Designing a two-helix minibinder against toxin YhaV

A tryptophan on a strand of toxin YhaV marks this binding site, which continues across neighbouring helices bearing leucines, aromatic rings and several acidic side chains. The binder is a 63-residue miniprotein with two helices. None of the designs has been made or assayed, so every structure and binding effect here is a computed prediction.

Target sequence: MEGWSPEEQGARINGWHFYWYHLFQNYYLELLEEVESLLEKDPENFHHHSLYKLLDCITKSIQDRIATNPQHKDFILGNTLGRHNRHWKRVKQGLPNRYRMFFQFNKVPEANVVIAWINDKNTLRKAGSRSDVYEVFKKMLKRGDVPNSMDELLKATKIA

Starting binder: MSAREVLRELLRRLIFLFSEEYAKYAETGNEDVEPVVEKFAEAIARLYERLEERERRERRRRR

Computed backbone of the complex, before any changes:
């Protein structure tokens, strides 16, 4: 246990220790690389592009909003993922339209947040669609692509 | 905000969010770091170099 510390991978922000599940981490890295490409191609205006705006919104949602209060009512999903998945939270406000970023947190034994996944342009929010972000995430949970419990999610994140 | 200022702010936030990954890679250059940690550290390093170059160009214009 002591040889495996959350501090080895995450960031401490406002008393919370943040961890990046590999699906989110890889998504963010790919997005960052796309923004680097925009910066090379259009160095004076890269920040007006939708890819930069997405990166900026994700980053601020984590650093400024989730870190301030992961218990905020704006993150509550209710029964959207099913009645047994109410422990999942998501960012909607502050992201571009039809994007959702999913996370879990705990306060005991320590204050941890794991950012698990965010959808892309192929899985935008569209009620009734098989590609809908919530339908896709429910399937990911069922298949085991994302661990459903906070304990398993943290364990998988510290290994990655 | 100017593009330069936006880049500086982006870099500041990236360093803040991924400081442990960057510090570990920068200190060791070590094969023991996970591949994704290496990729983040390299991205941060590339952005830092771009900021430094833009600031050098700005200083030359002011002279």
């Amino acid at each position: 246990m002591e040889g495996w510390s959350p501090e080895e991978q995450g960031a401490r922000i406002n008393g919370w220790h943040f961890y990046w599940y590999h699906l989110f981490q890889n998504y963010y890295l790919e997005l960052l690389e796309e923004v680097e490409s925009l910066l090379e191609k259009d160095p004076e205006n890269f920040h007006h592009h939708s890819l930069y705006k997405l990166l900026d919104c994700i980053t601020k949602s984590i650093q400024d909003r989730i870190a301030t209060n992961p218990q905020h009512k704006d993150f509550i999903l209710g029964n959207t993922l099913g009645r047994h998945n109410r422990h999942w939270k998501r960012v909607k406000q502050g992201l571009p339209n039809r994007y959702r970023m999913f996370f879990q947190f705990n306060k005991v034994p320590e204050a941890n947040v794991v950012i698990a996944w965010i959808n892309d342009k192929n899985t935008l929010r569209k009620a009734g669609s098989r590609s809908d972000v919530y339908e896709v995430f429910k399937k990911m949970l069922k298949r085991g692509d994302v661990p459903n419990s906070m304990d398993e999610l943290l364990k998988a994140t510290k290994i990655a | 905000m100017s593009a330069r200022e936006v880049l500086r702010e982006l870099l500041r936030r990236l360093i803040f969010l991924f400081s442990e990954e960057y510090a570990k890679y920068a200190e060791t250059g070590n094969e023991d770091v996970e591949p994704v940690v290496e990729k983040f550290a390299e991205a941060i390093a590339r952005l830092y170099e771009r900021l430094e170059e833009r600031e050098r160009r700005e200083r030359r214009r002011r002279r």

A script chooses the mutations, and each trial applies them to the current lead, the best design up to that point. Mutations are always in the binder, and target residues are identified as such.

Trial 1. As a result of R13->Y, much of the predicted affinity is lost. R13, on helix 1, lies against target T59, K60 and Q63, hydrogen-bonds to that glutamine and forms a salt bridge with target D64. The tyrosine variant has no reliable pose. A rigid, neutral ring probably cannot replace a flexible chain that delivers a positive charge to the aspartate.

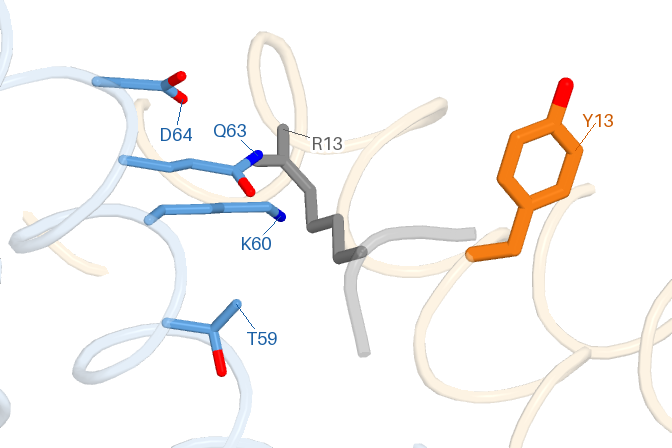
R13->Y beside target T59, K60, Q63 and D64, with the old side chain gray, the new one orange and target residues blue. Only one of the repeated predictions is pictured each time, with dashes for its possible hydrogen bonds; the discussion ignores those that don't recur across predictions.

Trial 2. With R13->G + E34->D + K39->Y + R50->F in place, the binder is predicted to fall far short of the current lead. No dependable pose emerges. The mutations remove the salt bridges from R13 to target D64 and from R50 to target E40, and alter K39, which rests on target L29. Losing R13 is a plausible cause, though it is not isolated here.

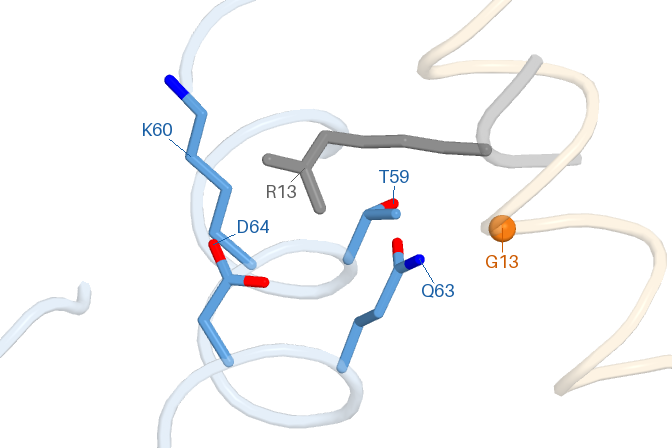
R13->G, laid onto the earlier pose, with target T59, K60, Q63 and D64.

Trial 3. The outcome of R13->L + F18->L + A43->G + R54->M is a large loss of predicted binding. Again the complex cannot be placed with confidence. Besides R13, the variant gives up the F18 ring against target W20 and Y28, the A43 methyl against target L32, and the R54 charge beside target E44. Their separate costs are unknown.

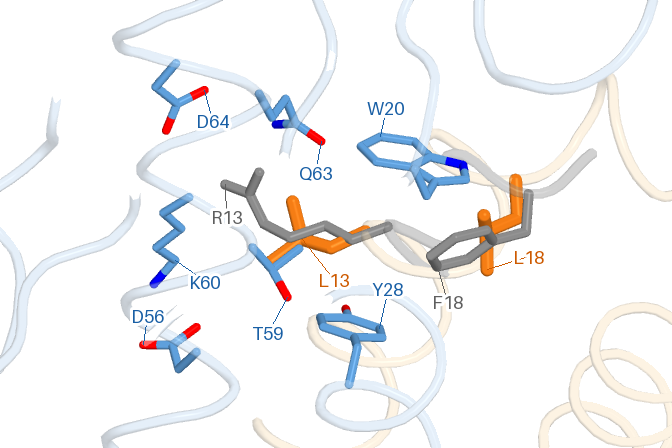
R13->L and F18->L with target W20, Y28, T59, Q63 and D64.

Trial 4. With L7->Y, the modelled binder holds the target less firmly. On helix 1, the tyrosine keeps the leucine's contact with target L39 and also reaches target F46. Across on helix 2, however, A43 leaves target L32 and R50 leaves target L39. The larger ring may add its own contact at the expense of the other helix's fit.

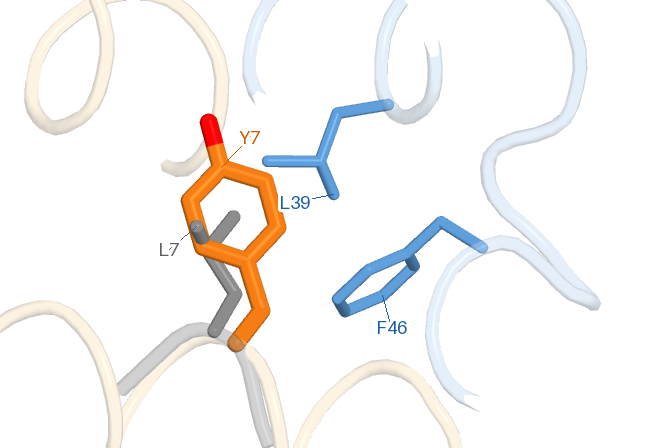
L7->Y with target L39 and F46.

Trial 5. As a result of L47->T, predicted affinity is neither gained nor lost. The helix 2 leucine lies against target E36, whereas threonine meets target L39 and P43 in a shifted pose. L17 gains target Y28 while L14 loses it, one of several exchanges that seem to cancel. The starting design remains the current lead.

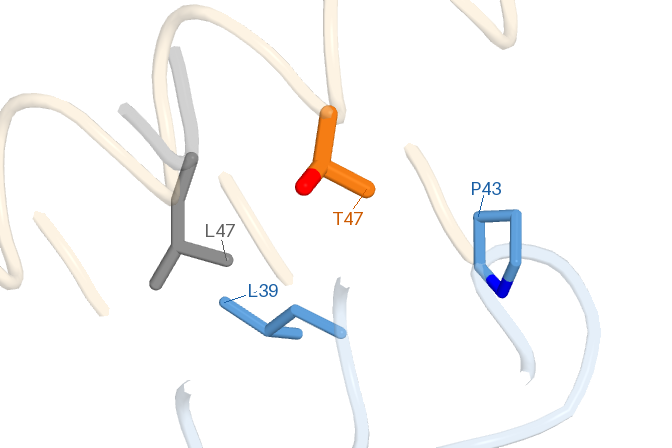
L47->T with target L39 and P43, the old binder laid onto the new pose.

Trial 6. With S19->N + E21->Q + K24->L + D32->Q in place, the binder is predicted to outperform the current lead. The original residues make little or no contact. On helix 1, N19 now meets target W4 and Q9, Q21 hydrogen-bonds to the backbone of target F18, and L24 nestles against target A11, H17 and Y19. On helix 2, Q32 reaches target T157 and I159. The pose shifts, and binder F18 leaves target W20 and Y28. Exchanging three charged residues for neutral ones may make this surface easier to bury, but no single mutation can take the credit. All four are carried forward.

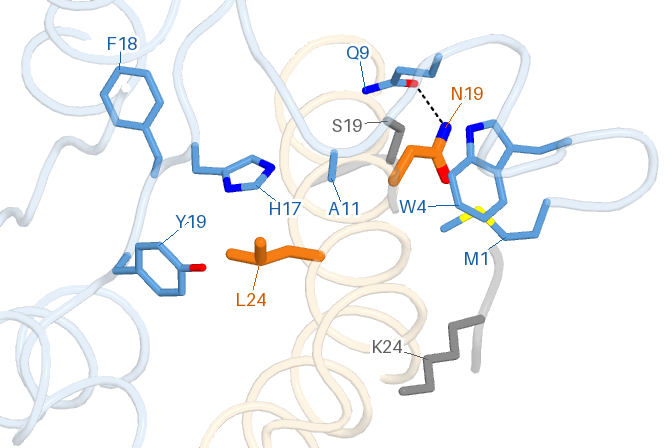
K24->L and S19->N with target W4, Q9, A11, H17 and Y19, the old binder laid onto the new pose.

Trial 7. The outcome of S2->T is no real change in predicted binding. Neither residue makes lasting contact from the binder's N-terminal loop, so the extra methyl presumably has nothing to engage. I15 loses its contact with target M1 without apparent cost, and the current lead stands.

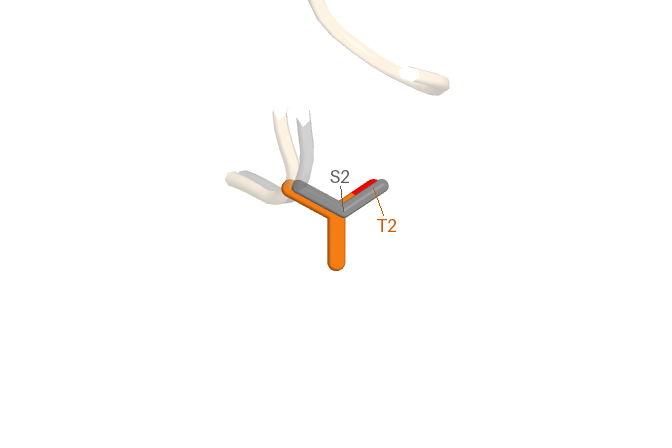
S2->T, with no target residue near enough to be drawn.

Trial 8. With M1->I + L14->F + F40->H + R46->I, the binder is expected to hold the target far less firmly. Its pose becomes uncertain. In the current lead, L14 touches target L32, F40 lies against target W20, Y28 and L29, and R46 pairs with target E36. A bulkier residue at 14, a more polar ring at 40 and the lost charge at 46 could each contribute.

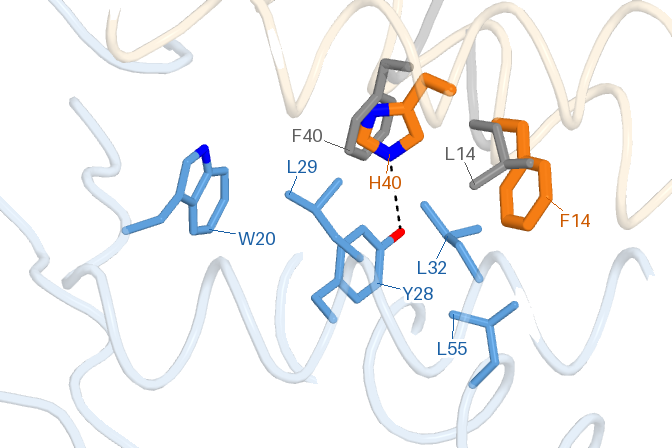
F40->H and L14->F with target W20, Y28, L29 and L32.

Trial 9. As a result of V6->T + L7->Q + V36->F + R46->Y, predicted affinity drops sharply. T6 still touches target F46, H47 and Y52, Q7 adds target F46 to L39, and F36 adds target L29 to Q25. Y46 replaces the salt bridge to target E36 with a hydrogen bond to target E40, and the pose shifts. Although these contacts look ample, burying polar groups at 6 and 7 against greasy side chains may be costly.

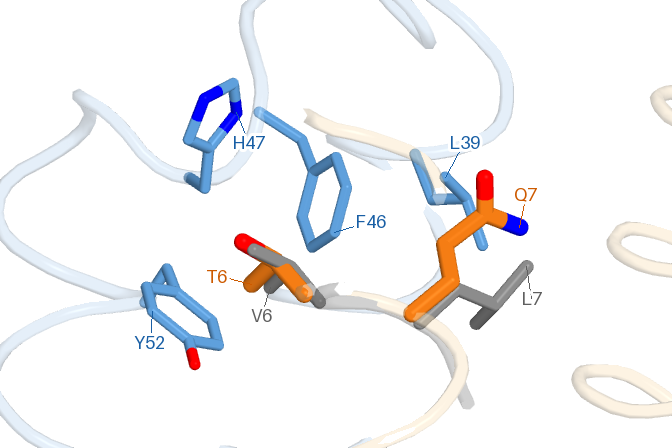
V6->T and L7->Q with target L39, F46, H47 and Y52.

Trial 10. With L24->M in place, the binder underperforms the current lead in the prediction. Methionine retains only target Y19, letting go of target A11 and H17, and neighbouring A23 loses target G10. Both side chains are hydrophobic, so shape is the likely difference: branched leucine appears to fill this patch better than a slender, flexible chain.

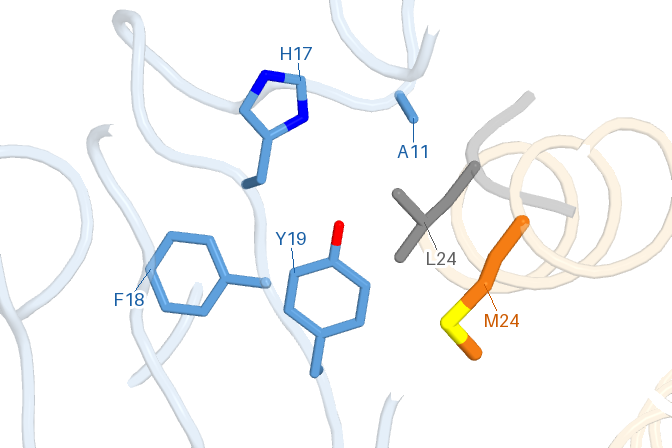
L24->M with target A11, H17 and Y19.

Trial 11. The outcome of E20->M is essentially unchanged predicted binding. The helix 1 glutamate touches target I13 and hydrogen-bonds to the backbone of target F18. Methionine loses that bond but lies against both residues, apparently an even trade. The mutation is not kept.

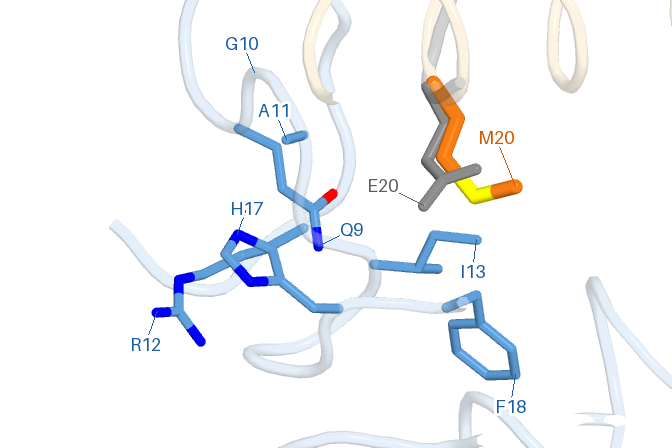
E20->M with target I13 and F18.

Trial 12. With V36->L, the binder is predicted to hold the target more firmly. From helix 2, valine reaches only target Q25, whereas leucine also reaches target W20 and L29. The added carbon probably lets it cover more hydrophobic surface, and leucine generally suits a helix better than valine does. This variant becomes the current lead.

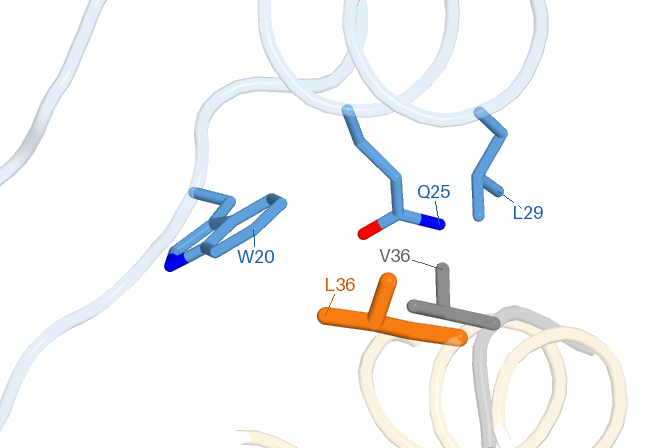
V36->L with target W20, Q25 and L29.

Trial 13. As a result of E27->R + R50->A + E53->A + R54->M, computed affinity stays about level. Position 27 loses its hydrogen bond to target H17 and brings a positive charge near target R12. A50 and M54 still touch target L39 and P43 respectively, but the salt bridges to target E40 and E44 disappear. These peripheral pairs may be worth little because water competes for them. The current lead is retained.

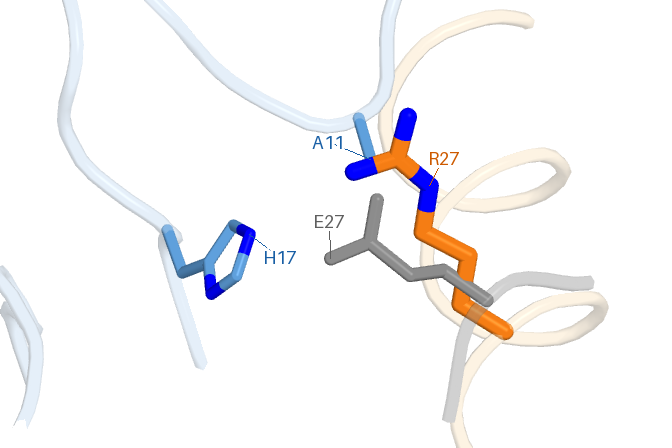
E27->R with target A11 and H17.

Trial 14. With T28->L + Q32->V + A43->S + R50->N in place, the modelled binder falls well behind the current lead. L28 finds target P6, but V32 abandons target T157, I159 and A160, and Q21 loses its backbone hydrogen bond. S43 bonds to target E36 while placing a hydroxyl beside target L32. N50 loses a salt bridge that seemed dispensable in trial 13, so suspicion falls more on the other mutations.

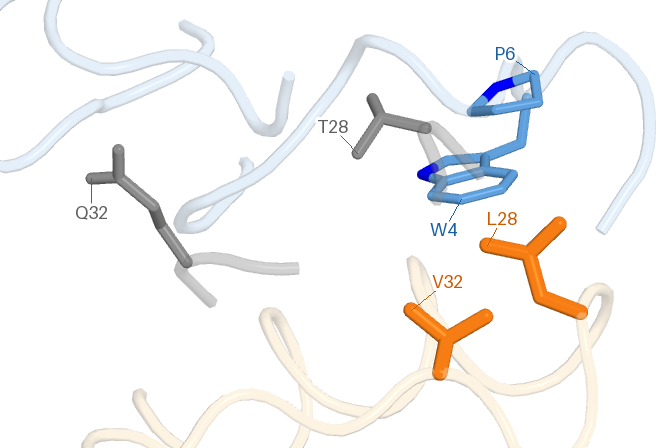
Q32->V and T28->L with target W4 and P6, the old binder laid onto the new pose.

Trial 15. The outcome of A3->S + L10->A + L36->P + R46->K is a steep loss of predicted binding. No trustworthy pose is found. Proline is the likeliest cause, since it disrupts helical hydrogen bonding and removes the leucine that covers target W20 and L29. The changes at A3, beside target E44, and at L10 and R46 may also contribute.

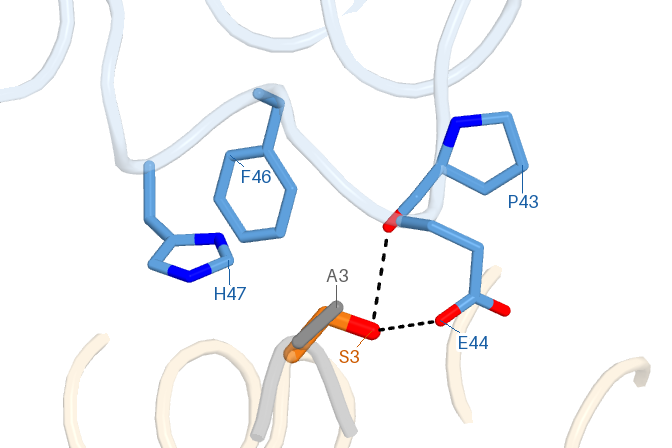
A3->S with target P43, E44, F46 and H47.

Trial 16. With R54->T, the binder is expected to hold the target just as firmly. Near the end of helix 2, arginine bonds to the backbone of target P43 and pairs with target E44, while threonine makes no lasting contact. This single mutation supports the inference that those interactions add little. The current lead is unchanged.

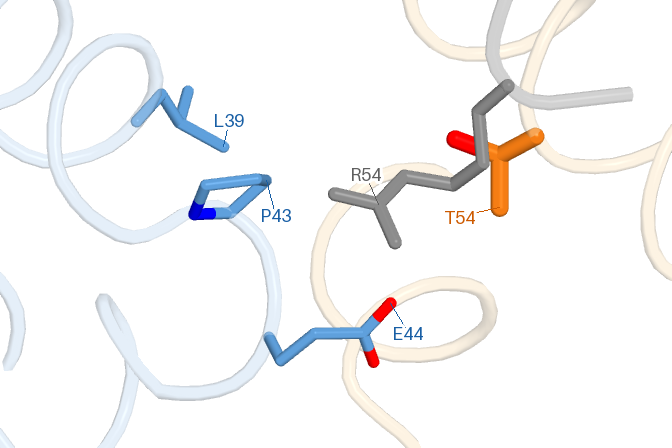
R54->T with target L39, P43 and E44.

Trial 17. As a result of A3->L + R13->Q + A23->G + L36->K, predicted affinity is greatly reduced. In a shifted pose, Q13 bonds to target D56 and touches target T59, but leaves target Q63 and D64. K36 forsakes target W20 for a salt bridge with target E33, G23 loses target G10 and A11, and L3 adds target F46. The new contacts probably cannot repay the losses at 13 and 36.

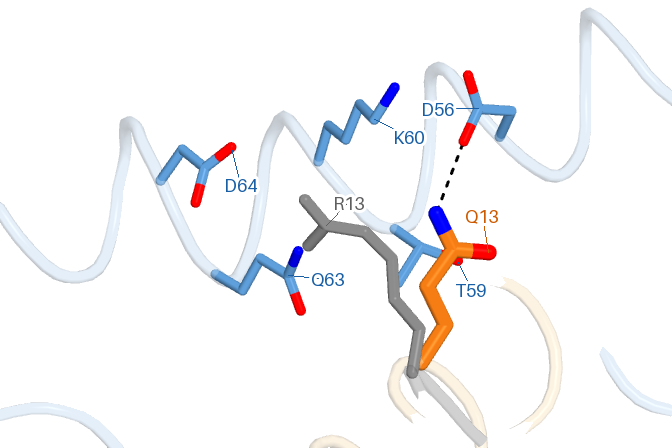
R13->Q with target D56, T59, K60, Q63 and D64.

The best design overall comes from trial 12. It carries S19->N + E21->Q + K24->L + D32->Q + V36->L, has a confidently modelled interface and is predicted to bind far better than the start.

Final binder: MSAREVLRELLRRLIFLFNEQYALYAETGNEQVEPLVEKFAEAIARLYERLEERERRERRRRR

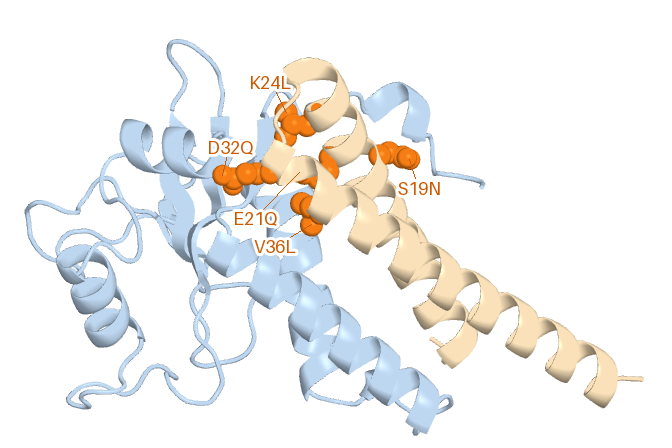
The final complex, with the target pale blue, the binder pale orange and side chains that differ from the start as orange spheres.

For this target, the predictions favor arginine at binder position 13, reaching target Q63 and D64. Every variant lacking it fares far worse, although only tyrosine is tried alone. They also favor leucine at 24, against target A11, H17 and Y19, and leucine at 36, against target W20, Q25 and L29. Glutamines at 21 and 32 extend the interface to the target's F18 backbone and C-terminal tail, with support only from combined mutations.

Evidence of the same kind favors keeping V6, L14, F40 and A43 nonpolar and R46 paired with target E36. Positions 2, 20, 47 and 54 tolerate the substitutions tried. The predictions disfavor tyrosine at 7 and methionine at 24 and, less directly, proline within helix 2 and polar groups on the hydrophobic face.